Client: The target is the BRCT domain of Escherichia coli DNA ligase: EIDSPFAGKTVVLTGSLSQMSRDDAKARLVELGAKVAGSVSKKTDLVIAGEAAGSKLAKAQELGIEVIDEAEMLRLLGS

The starting antibody Fv is: VH: QVQLQESGPGLVKPSETLSLTCTVSGFTGKDFLDHWVRQAPGKGLEWLGVIDSEGDTYYNTPFTSRLTISVDTSKNQFSLKLSSVTAADTAVYYCARLEDGEGYHWGQGTLVTVSS VL: EIVLTQSPDFQSVTPKEKVTITCRASQSVSYYLHWYQQKPDQSPKLLIKHANKLESGIPSRFSGSGSGTDFTLTINSLEAEDAATYYCQQTYGATLTFGQGTKLEIK

Predicted structure:
Amino acid sequence: EIDSPFAGKTVVLTGSLSQMSRDDAKARLVELGAKVAGSVSKKTDLVIAGEAAGSKLAKAQELGIEVIDEAEMLRLLGS
Amino acid sequence: QVQLQESGPGLVKPSETLSLTCTVSGFTGKDFLDHWVRQAPGKGLEWLGVIDSEGDTYYNTPFTSRLTISVDTSKNQFSLKLSSVTAADTAVYYCARLEDGEGYHWGQGTLVTVSS
Amino acid sequence: EIVLTQSPDFQSVTPKEKVTITCRASQSVSYYLHWYQQKPDQSPKLLIKHANKLESGIPSRFSGSGSGTDFTLTINSLEAEDAATYYCQQTYGATLTFGQGTKLEIK
């Protein structure tokens, strides 16, 4: 029933966000139908990488997982 | 309000382990990324690695075999251990915390000299 | 690894002049590029975050511009206290990197 760019996606948040906390971002993503996971795997559909995202960003790049930054996340959230 | 202070021995012998602690005061958030950066005399800034509030680490490639960063959230501290040091590891060591929405807070730095 | 290359390495400048320092990234860092000032025997001091956001307490003669791979720090009407080494830093990649530094001296 949720019509959003995140609906049904497994999403990992990593790194530091400048416009909101990661907890707030997670809550918004869950409202929009995402499953927010703590680790990156081949089942991951999207990684949202803030600043200094470290090992989870590196893993996403290794596995070829789509990565967006905070600016793109905010655009998709409608802010 | 957030303040970081490096502490530890200023002199370390070659082949031993360099060990530093960064104590953070004034922090009330839950999401942070803690970094170590160093600067050899007359040289530029070199990022060593990062640890998040859950203990997940990522190290700069030259240091992956010698570097351990850890965090103790109960003491609001994080630490650096660099093993098998040589004179090339002589530097001012800085700790820093990246806080969601607030940006970086840097320590004042501490000089560690590797010498016999 | 994302390499940041600053230009120039060194510049001797006269007070009141406009100074431009560039930072070129080996791949896009979006707007996640920051500028630091470091005076002798002091820790680095953040001047500009996210390419163009002036940090609180920093004089308005400092400004930043650019995105992607090409970034500029500008000091409009240089003052004697601005003699320092300037570094760019990126936080876009999995590893953080700094530029090699630009040393400014006052004539």
């Amino acid at each position: 029933e949720i019509d959003s760019p995140f609906a049904g996606k497994t999403v990992v948040l990593t790194g530091s966000l400048s416009q909101m906390s990661r907890d707030d971002a997670k809550a918004r993503l869950v409202e929009l139908g995402a499953k927010v996971a703590g680790s990156v795997s081949k089942k991951t559909d999207l990684v949202i990488a803030g600043e200094a995202a470290g090992s989870k960003l590196a893993k996403a790049q290794e596995l070829g997982i789509e990565v967006i930054d905070e600016a793109e996340m905010l655009r998709l959230l409608g802010s | 309000q957030v303040q970081l202070q490096e502490s530890g021995p200023g002199l370390v012998k070659p082949s031993e382990t360099l060990s530093l602690t960064c104590t953070v005061s004034g922090f009330t958030g839950k999401d942070f990324l803690d970094h170590w950066v160093r600067q050899a005399p007359g040289k530029g800034l070199e990022w060593l690695g990062v640890i998040d509030s859950e203990g997940d680490t990522y190290y700069n490639t030259p240091f992956t075999s010698r570097l351990t960063i850890s965090v103790d959230t109960s003491k609001n501290q994080f630490s650096l251990k660099l093993s098998s040091v040589t004179a090339a590891d002589t530097a001012v060591y800085y700790c820093a915390r990246l806080e969601d929405g607030e940006g970086y807070h840097w320590g004042q730095g501490t000089l560690v000299t590797v010498s016999s | 690894e994302i390499v940041l290359t600053q230009s120039p390495d060194f510049q001797s400048v006269t007070p009141k002049e406009k100074v431009t320092i560039t930072c070129r990234a080996s791949q896009s860092v979006s707007y996640y590029l920051h500028w630091y000032q470091q005076k002798p025997d002091q820790s680095p001091k953040l001047l500009i975050k996210h390419a163009n956001k002036l940090e609180s307490g920093i004089p308005s003669r400092f400004s930043g511009s650019g995105s992607g791979t090409d970034f500029t720090l500008t000091i409009n009407s240089l003052e004697a206290e601005d003699a320092a080494t300037y570094y760019c830093q990126q936080t876009y990649g999995a590893t953080l990197t700094f530029g090699q530094g630009t040393k400014l001296e006052i004539k």

Where does it sit?

Consultant: Structures and binding outcomes here are all computed predictions, not measurements. Numbering is sequential along each chain; binder residues carry VH or VL, and the others are the target's.

The VH loops cover the G15 to D23 stretch and the region around S55. VL surrounds acidic E51 with hydrogen bonds from VL H34, VL H50 and VL T91, and packs against A52, L57 and A58. Each trial starts from the best design so far, the baseline, and is compared with it.

Client: What does trial 1, VH D31->Y with VH T57->P, do?

Consultant: It gives a better predicted binder, and both mutations stay. VH D31 sits near the like-charged D23; tyrosine hydrogen-bonds to it and still lies against R22. Relieved repulsion is plausible, but the proline, which only grazes S55, may contribute too. Elsewhere, VH D52 gains a salt bridge to K56 and VH D100 loses one to R22.

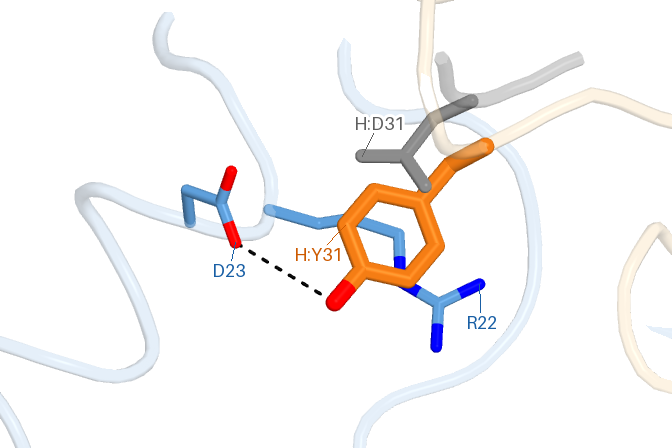
VH D31->Y beside R22 and D23, with the old side chain gray, the new one orange and target residues blue. In every panel, a dashed line is a polar contact in that particular model; some don't hold up in repeat predictions, and the text doesn't count them.

Client: And trial 2, VH E54->D with VH E99->G?

Consultant: A slightly better predicted binder, which becomes the baseline. The shorter acid still pairs with K56, and glycine keeps the backbone hydrogen bond to S16, so the contacts leave the gain unexplained.

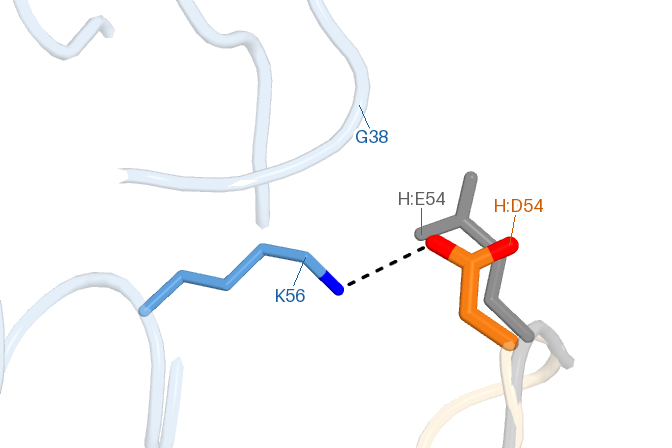
VH E54->D with G38 and K56.

Client: Trial 3 is VL Y32->K alone.

Consultant: That is a poorer predicted binder, so tyrosine stays. Its ring rests against both E51 and D69, whereas lysine keeps only E51 and forms no salt bridge. This acidic patch seems to favor broad packing over added positive charge.

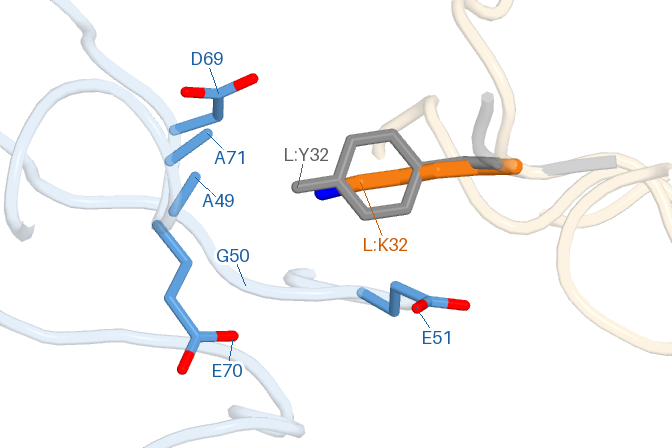
VL Y32->K near E51 and D69.

Client: What about trial 4, VH P57->A with VL Y92->G?

Consultant: The pair makes a far poorer predicted binder and is dropped. Before and after, these positions only brush S55 and L57, respectively. However, VH L33 loses packing against S16 and A52, and VH Y58 against G54. Removing proline and adding glycine may loosen the loops, though neither mutation is isolated.

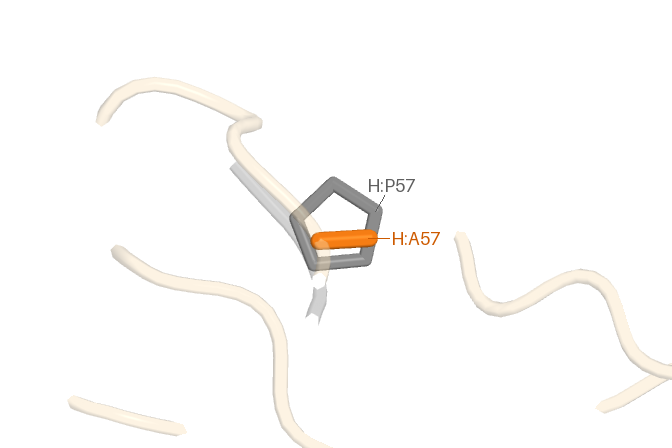
VH P57->A, with no target residue close enough to draw.

Client: Trial 5 combines VH L33->W and VH D54->N.

Consultant: It is a slightly poorer predicted binder, and neither is kept. Tryptophan trades contact with A52 for R22. Neutral asparagine loses the K56 salt bridge, and those from VH D52 and VH D56 also vanish. Either the bulk or the lost charge could be responsible.

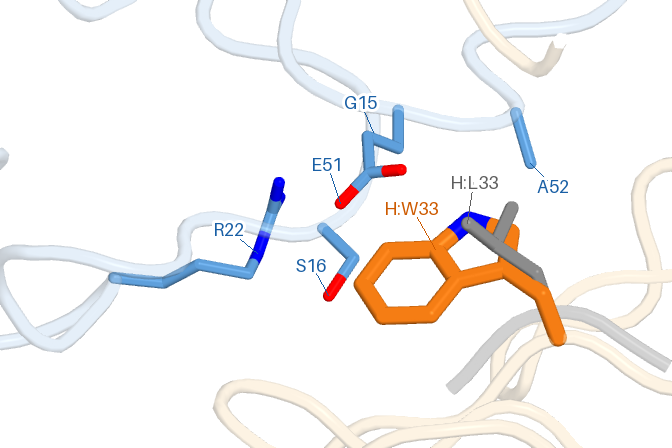
VH L33->W among G15, S16, R22 and A52.

Client: How does trial 6 fare, with VH Y58->L and VL Y31->N?

Consultant: As a predicted binder it is comparable, so the baseline stands. Leucine covers G54, S55 and A58 as tyrosine does, while asparagine gives up only a glancing contact with A71.

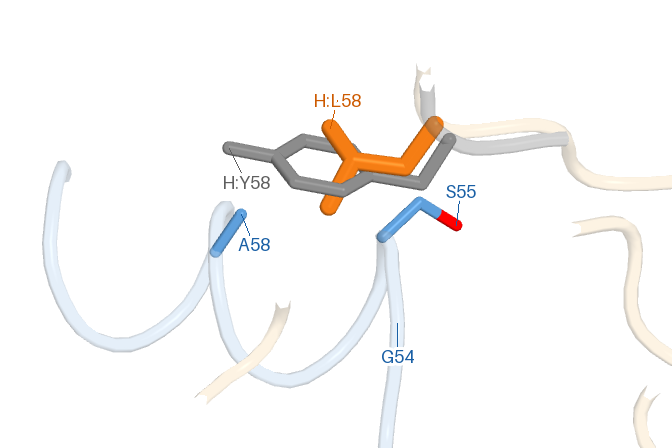
VH Y58->L beside G54, S55 and A58.

Client: And VH L33->T in trial 7?

Consultant: This one is a slightly better predicted binder and carries forward. Leucine packs against G15, S16 and A52; threonine merely skims the latter two, while VH Y31 gains packing on D23. A smaller, more polar side chain may let its neighbors settle better.

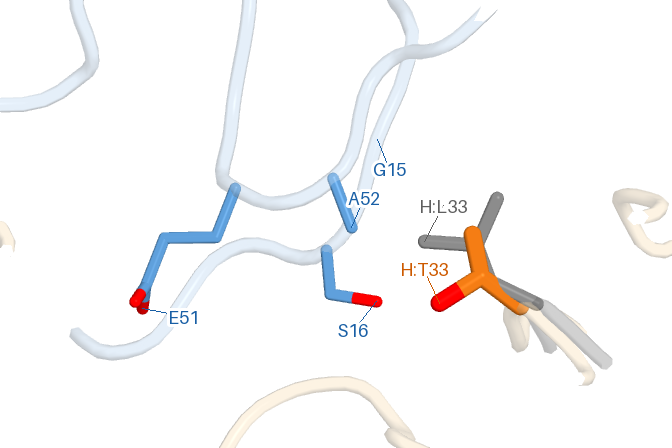
VH L33->T near G15, S16 and A52.

Client: Trial 8 pairs VH L98->H with VL Y32->K.

Consultant: The result is a far poorer predicted binder, and both are discarded. Histidine adds a hydrogen bond to S16, and lysine bonds to the backbone of A49 and G50 but leaves D69. VL H50 and VL T91 lose packing against E51, and VL T91 its backbone bond to A52. The new bonds apparently cannot repay that disruption.

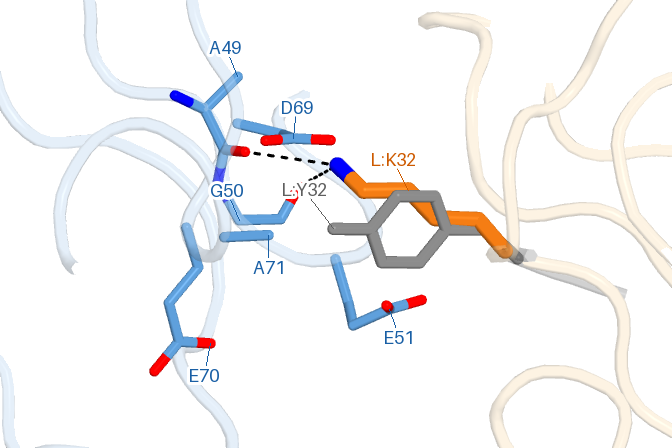
VL Y32->K with A49, G50, E51 and D69.

Client: What comes of VH G101->R in trial 9?

Consultant: A slightly better predicted binder, now the baseline. The backbone hydrogen bond with L17 survives, and arginine adds packing against M20 and S21, probably using surface that glycine cannot reach.

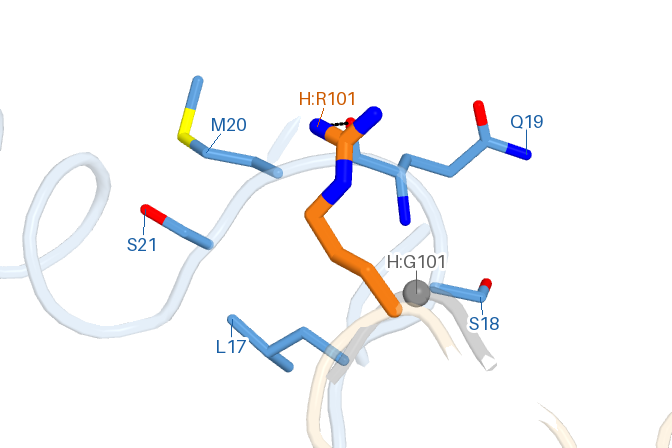
VH G101->R alongside L17, M20 and S21.

Client: Trial 10 is VH T33->L with VH D54->H.

Consultant: Together they yield a poorer predicted binder and are set aside. Leucine regains its old packing, but histidine forfeits the K56 salt bridge. VH Y31 also switches to G15 and S16, and both it and VH K30 lose their hold on D23. Those polar losses may outweigh the packing.

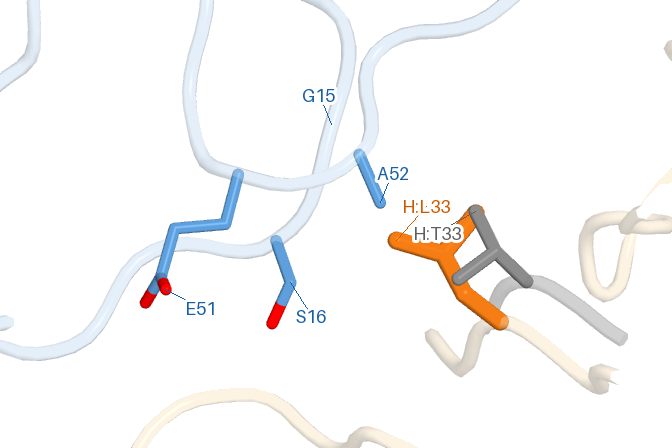
VH T33->L near G15, S16 and A52.

Client: And trial 11, VH V50->N with VH R101->H?

Consultant: This is a better predicted binder, and both join the baseline. Where valine grazes G54, asparagine hydrogen-bonds to the A52 backbone. Histidine keeps arginine's contacts, adds packing against S18 and Q19, and bonds to the S18 backbone. Its compact ring may suit this loop, though this trial alone cannot divide the credit.

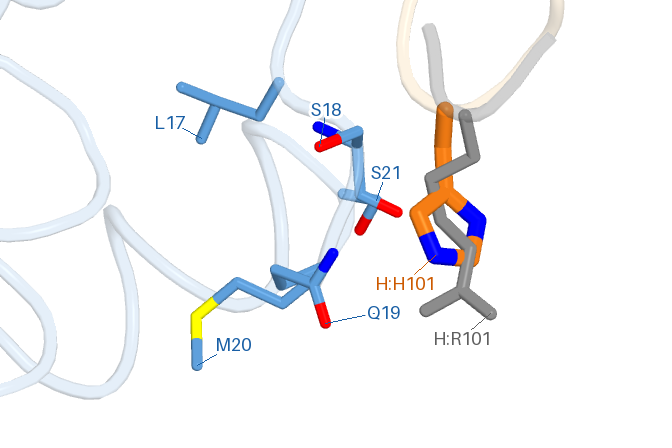
VH R101->H beside the stretch from L17 to S21.

Client: Trial 12 brings VH N50->Q and VL A94->S.

Consultant: They leave a similar predicted binder and are not adopted. Glutamine keeps the A52 backbone bond and adds packing there, while serine holds L57 and A58 but loses G54.

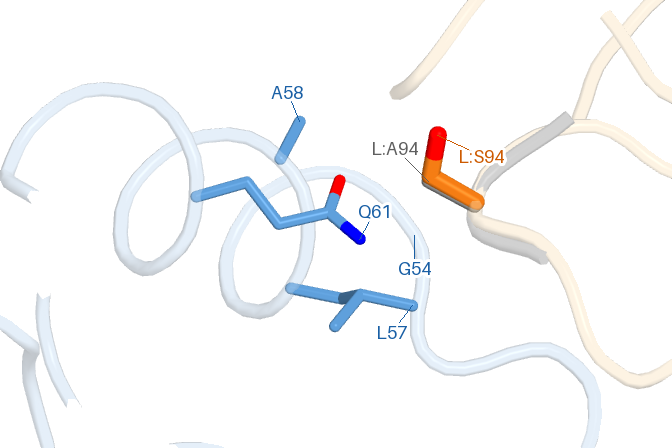
VL A94->S near G54, L57 and A58.

Client: What about VL T91->M in trial 13?

Consultant: It is about equal as a predicted binder, so threonine remains. Methionine loses the hydrogen bond to E51 but retains the packing there and the backbone bond with A52, suggesting the hydroxyl is dispensable.

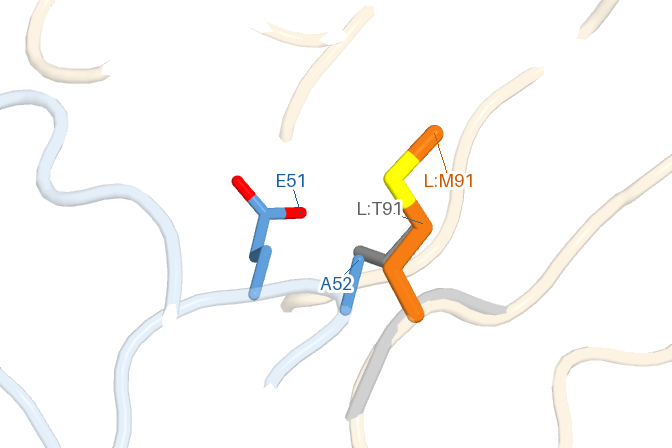
VL T91->M with E51 and A52.

Client: Trial 14 is VH L98->R with VL H34->N.

Consultant: That makes a poorer predicted binder, and neither stays. Arginine forms a salt bridge with E51 but loses leucine's packing there and its backbone bond to S16. Asparagine drops histidine's hydrogen bond to E51. A new charge pair seems insufficient to replace that arrangement.

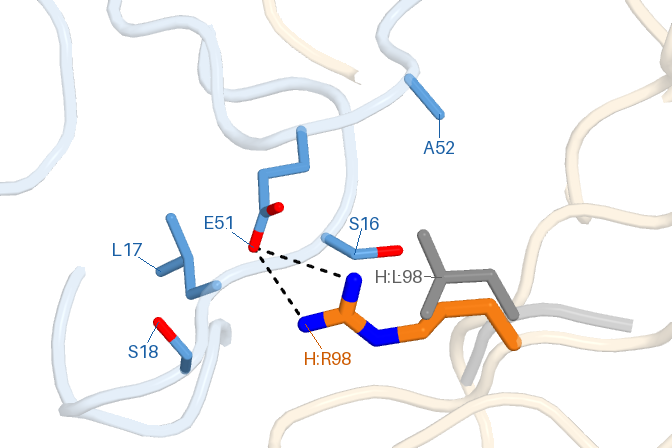
VH L98->R near S16 and E51.

Client: Trial 15 is the reversal VH N50->V. What happens?

Consultant: The predicted binder is much the same, and the baseline keeps asparagine. Losing the bond to the A52 backbone costs little, which points to VH H101 as the main source of the gain in trial 11.

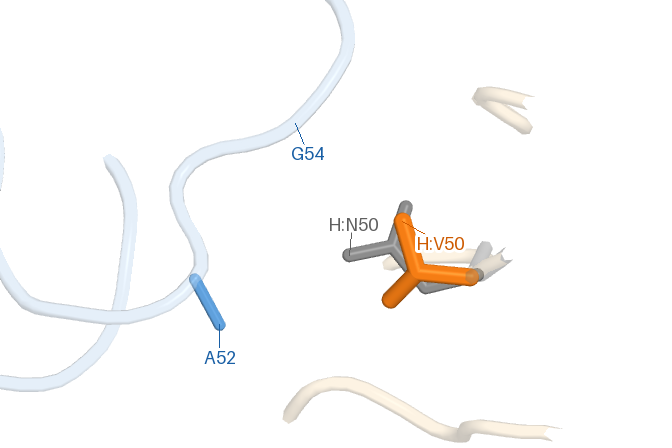
VH N50->V beside A52 and G54.

Client: And VH Y58->L by itself, in trial 16?

Consultant: Again a comparable predicted binder, so tyrosine is retained. Both side chains cover G54, S55 and A58, so this patch appears not to need an aromatic ring.

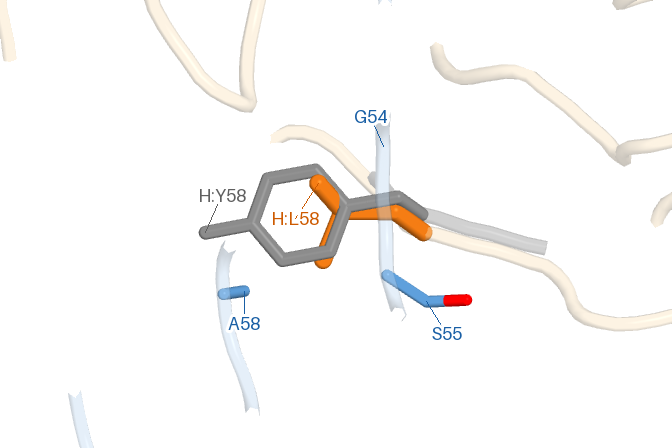
VH Y58->L with G54, S55 and A58.

Client: Trial 17 combines VH D52->E and VH L98->N.

Consultant: A poorer predicted binder results, and the baseline holds. Glutamate keeps the K56 salt bridge and adds hydrogen bonds to T14 and the G15 backbone. Asparagine bonds to S16 but gives up leucine's packing against S16 and E51. That loss is a plausible cause, although glutamate cannot be cleared.

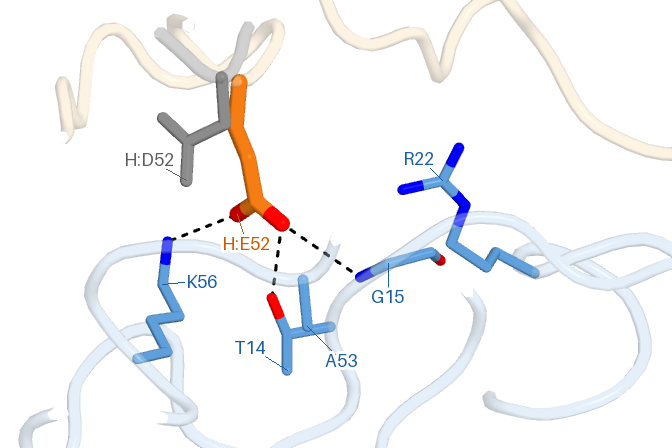
VH D52->E near T14, G15 and K56.

Client: What does VL A94->S do alone, in trial 18?

Consultant: It gives a roughly equivalent predicted binder, and alanine stays. Serine covers the same G54, L57 and A58, so either small side chain seems to fit.

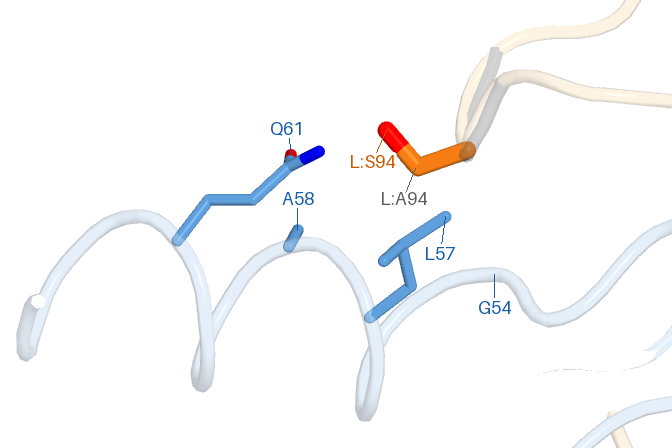
VL A94->S beside G54, L57 and A58.

Client: Which design is best overall?

Consultant: The one from trial 11, a far better predicted binder than the start, with a confidently modelled interface. It carries VH D31->Y, VH L33->T, VH V50->N, VH E54->D, VH T57->P, VH E99->G and VH G101->H, with VL unchanged: VH: QVQLQESGPGLVKPSETLSLTCTVSGFTGKYFTDHWVRQAPGKGLEWLGNIDSDGDPYYNTPFTSRLTISVDTSKNQFSLKLSSVTAADTAVYYCARLGDHEGYHWGQGTLVTVSS VL: EIVLTQSPDFQSVTPKEKVTITCRASQSVSYYLHWYQQKPDQSPKLLIKHANKLESGIPSRFSGSGSGTDFTLTINSLEAEDAATYYCQQTYGATLTFGQGTKLEIK

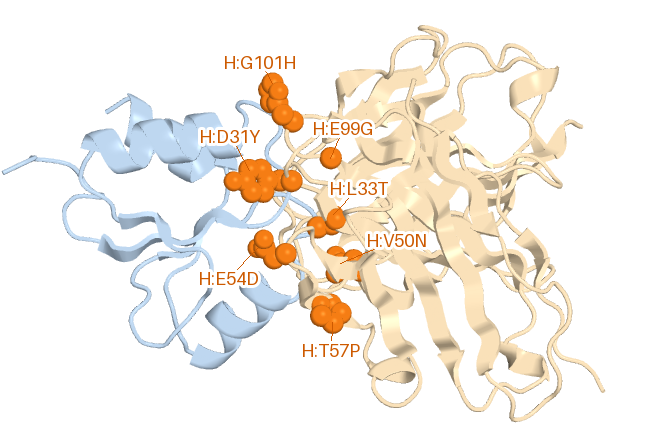
The whole final complex, with the target pale blue, the binder pale orange and side chains that differ from the start as orange spheres.

Client: So what does this target want from a binder?

Consultant: The predictions favor acids at VH 52, VH 54 and VH 56 around K56, with VH K30 and VH Y31 facing D23. Along S16 to R22, they favor hydrophobic VH L98, hydrogen bonds to the target backbone from VH D100 and VH H101, and that histidine's broad packing. Nearby, a small threonine at VH 33 has a slight edge over leucine.

Around E51, they favor aromatic VL Y32, hydrogen bonds from VL H34 and VL H50, and the VL 91 backbone pairing with A52. There is latitude at VH 50, VH 58, VL 91 and VL 94 for the substitutions tried.

They argue against lysine at VL 32. With less certainty, because the mutations come in pairs, they also discourage neutralizing VH 54, making VH 98 polar or charged, and replacing VH P57 and VL Y92 together with small, flexible residues. Extra hydrogen bonds or salt bridges do not reliably improve predicted binding when existing packing is lost.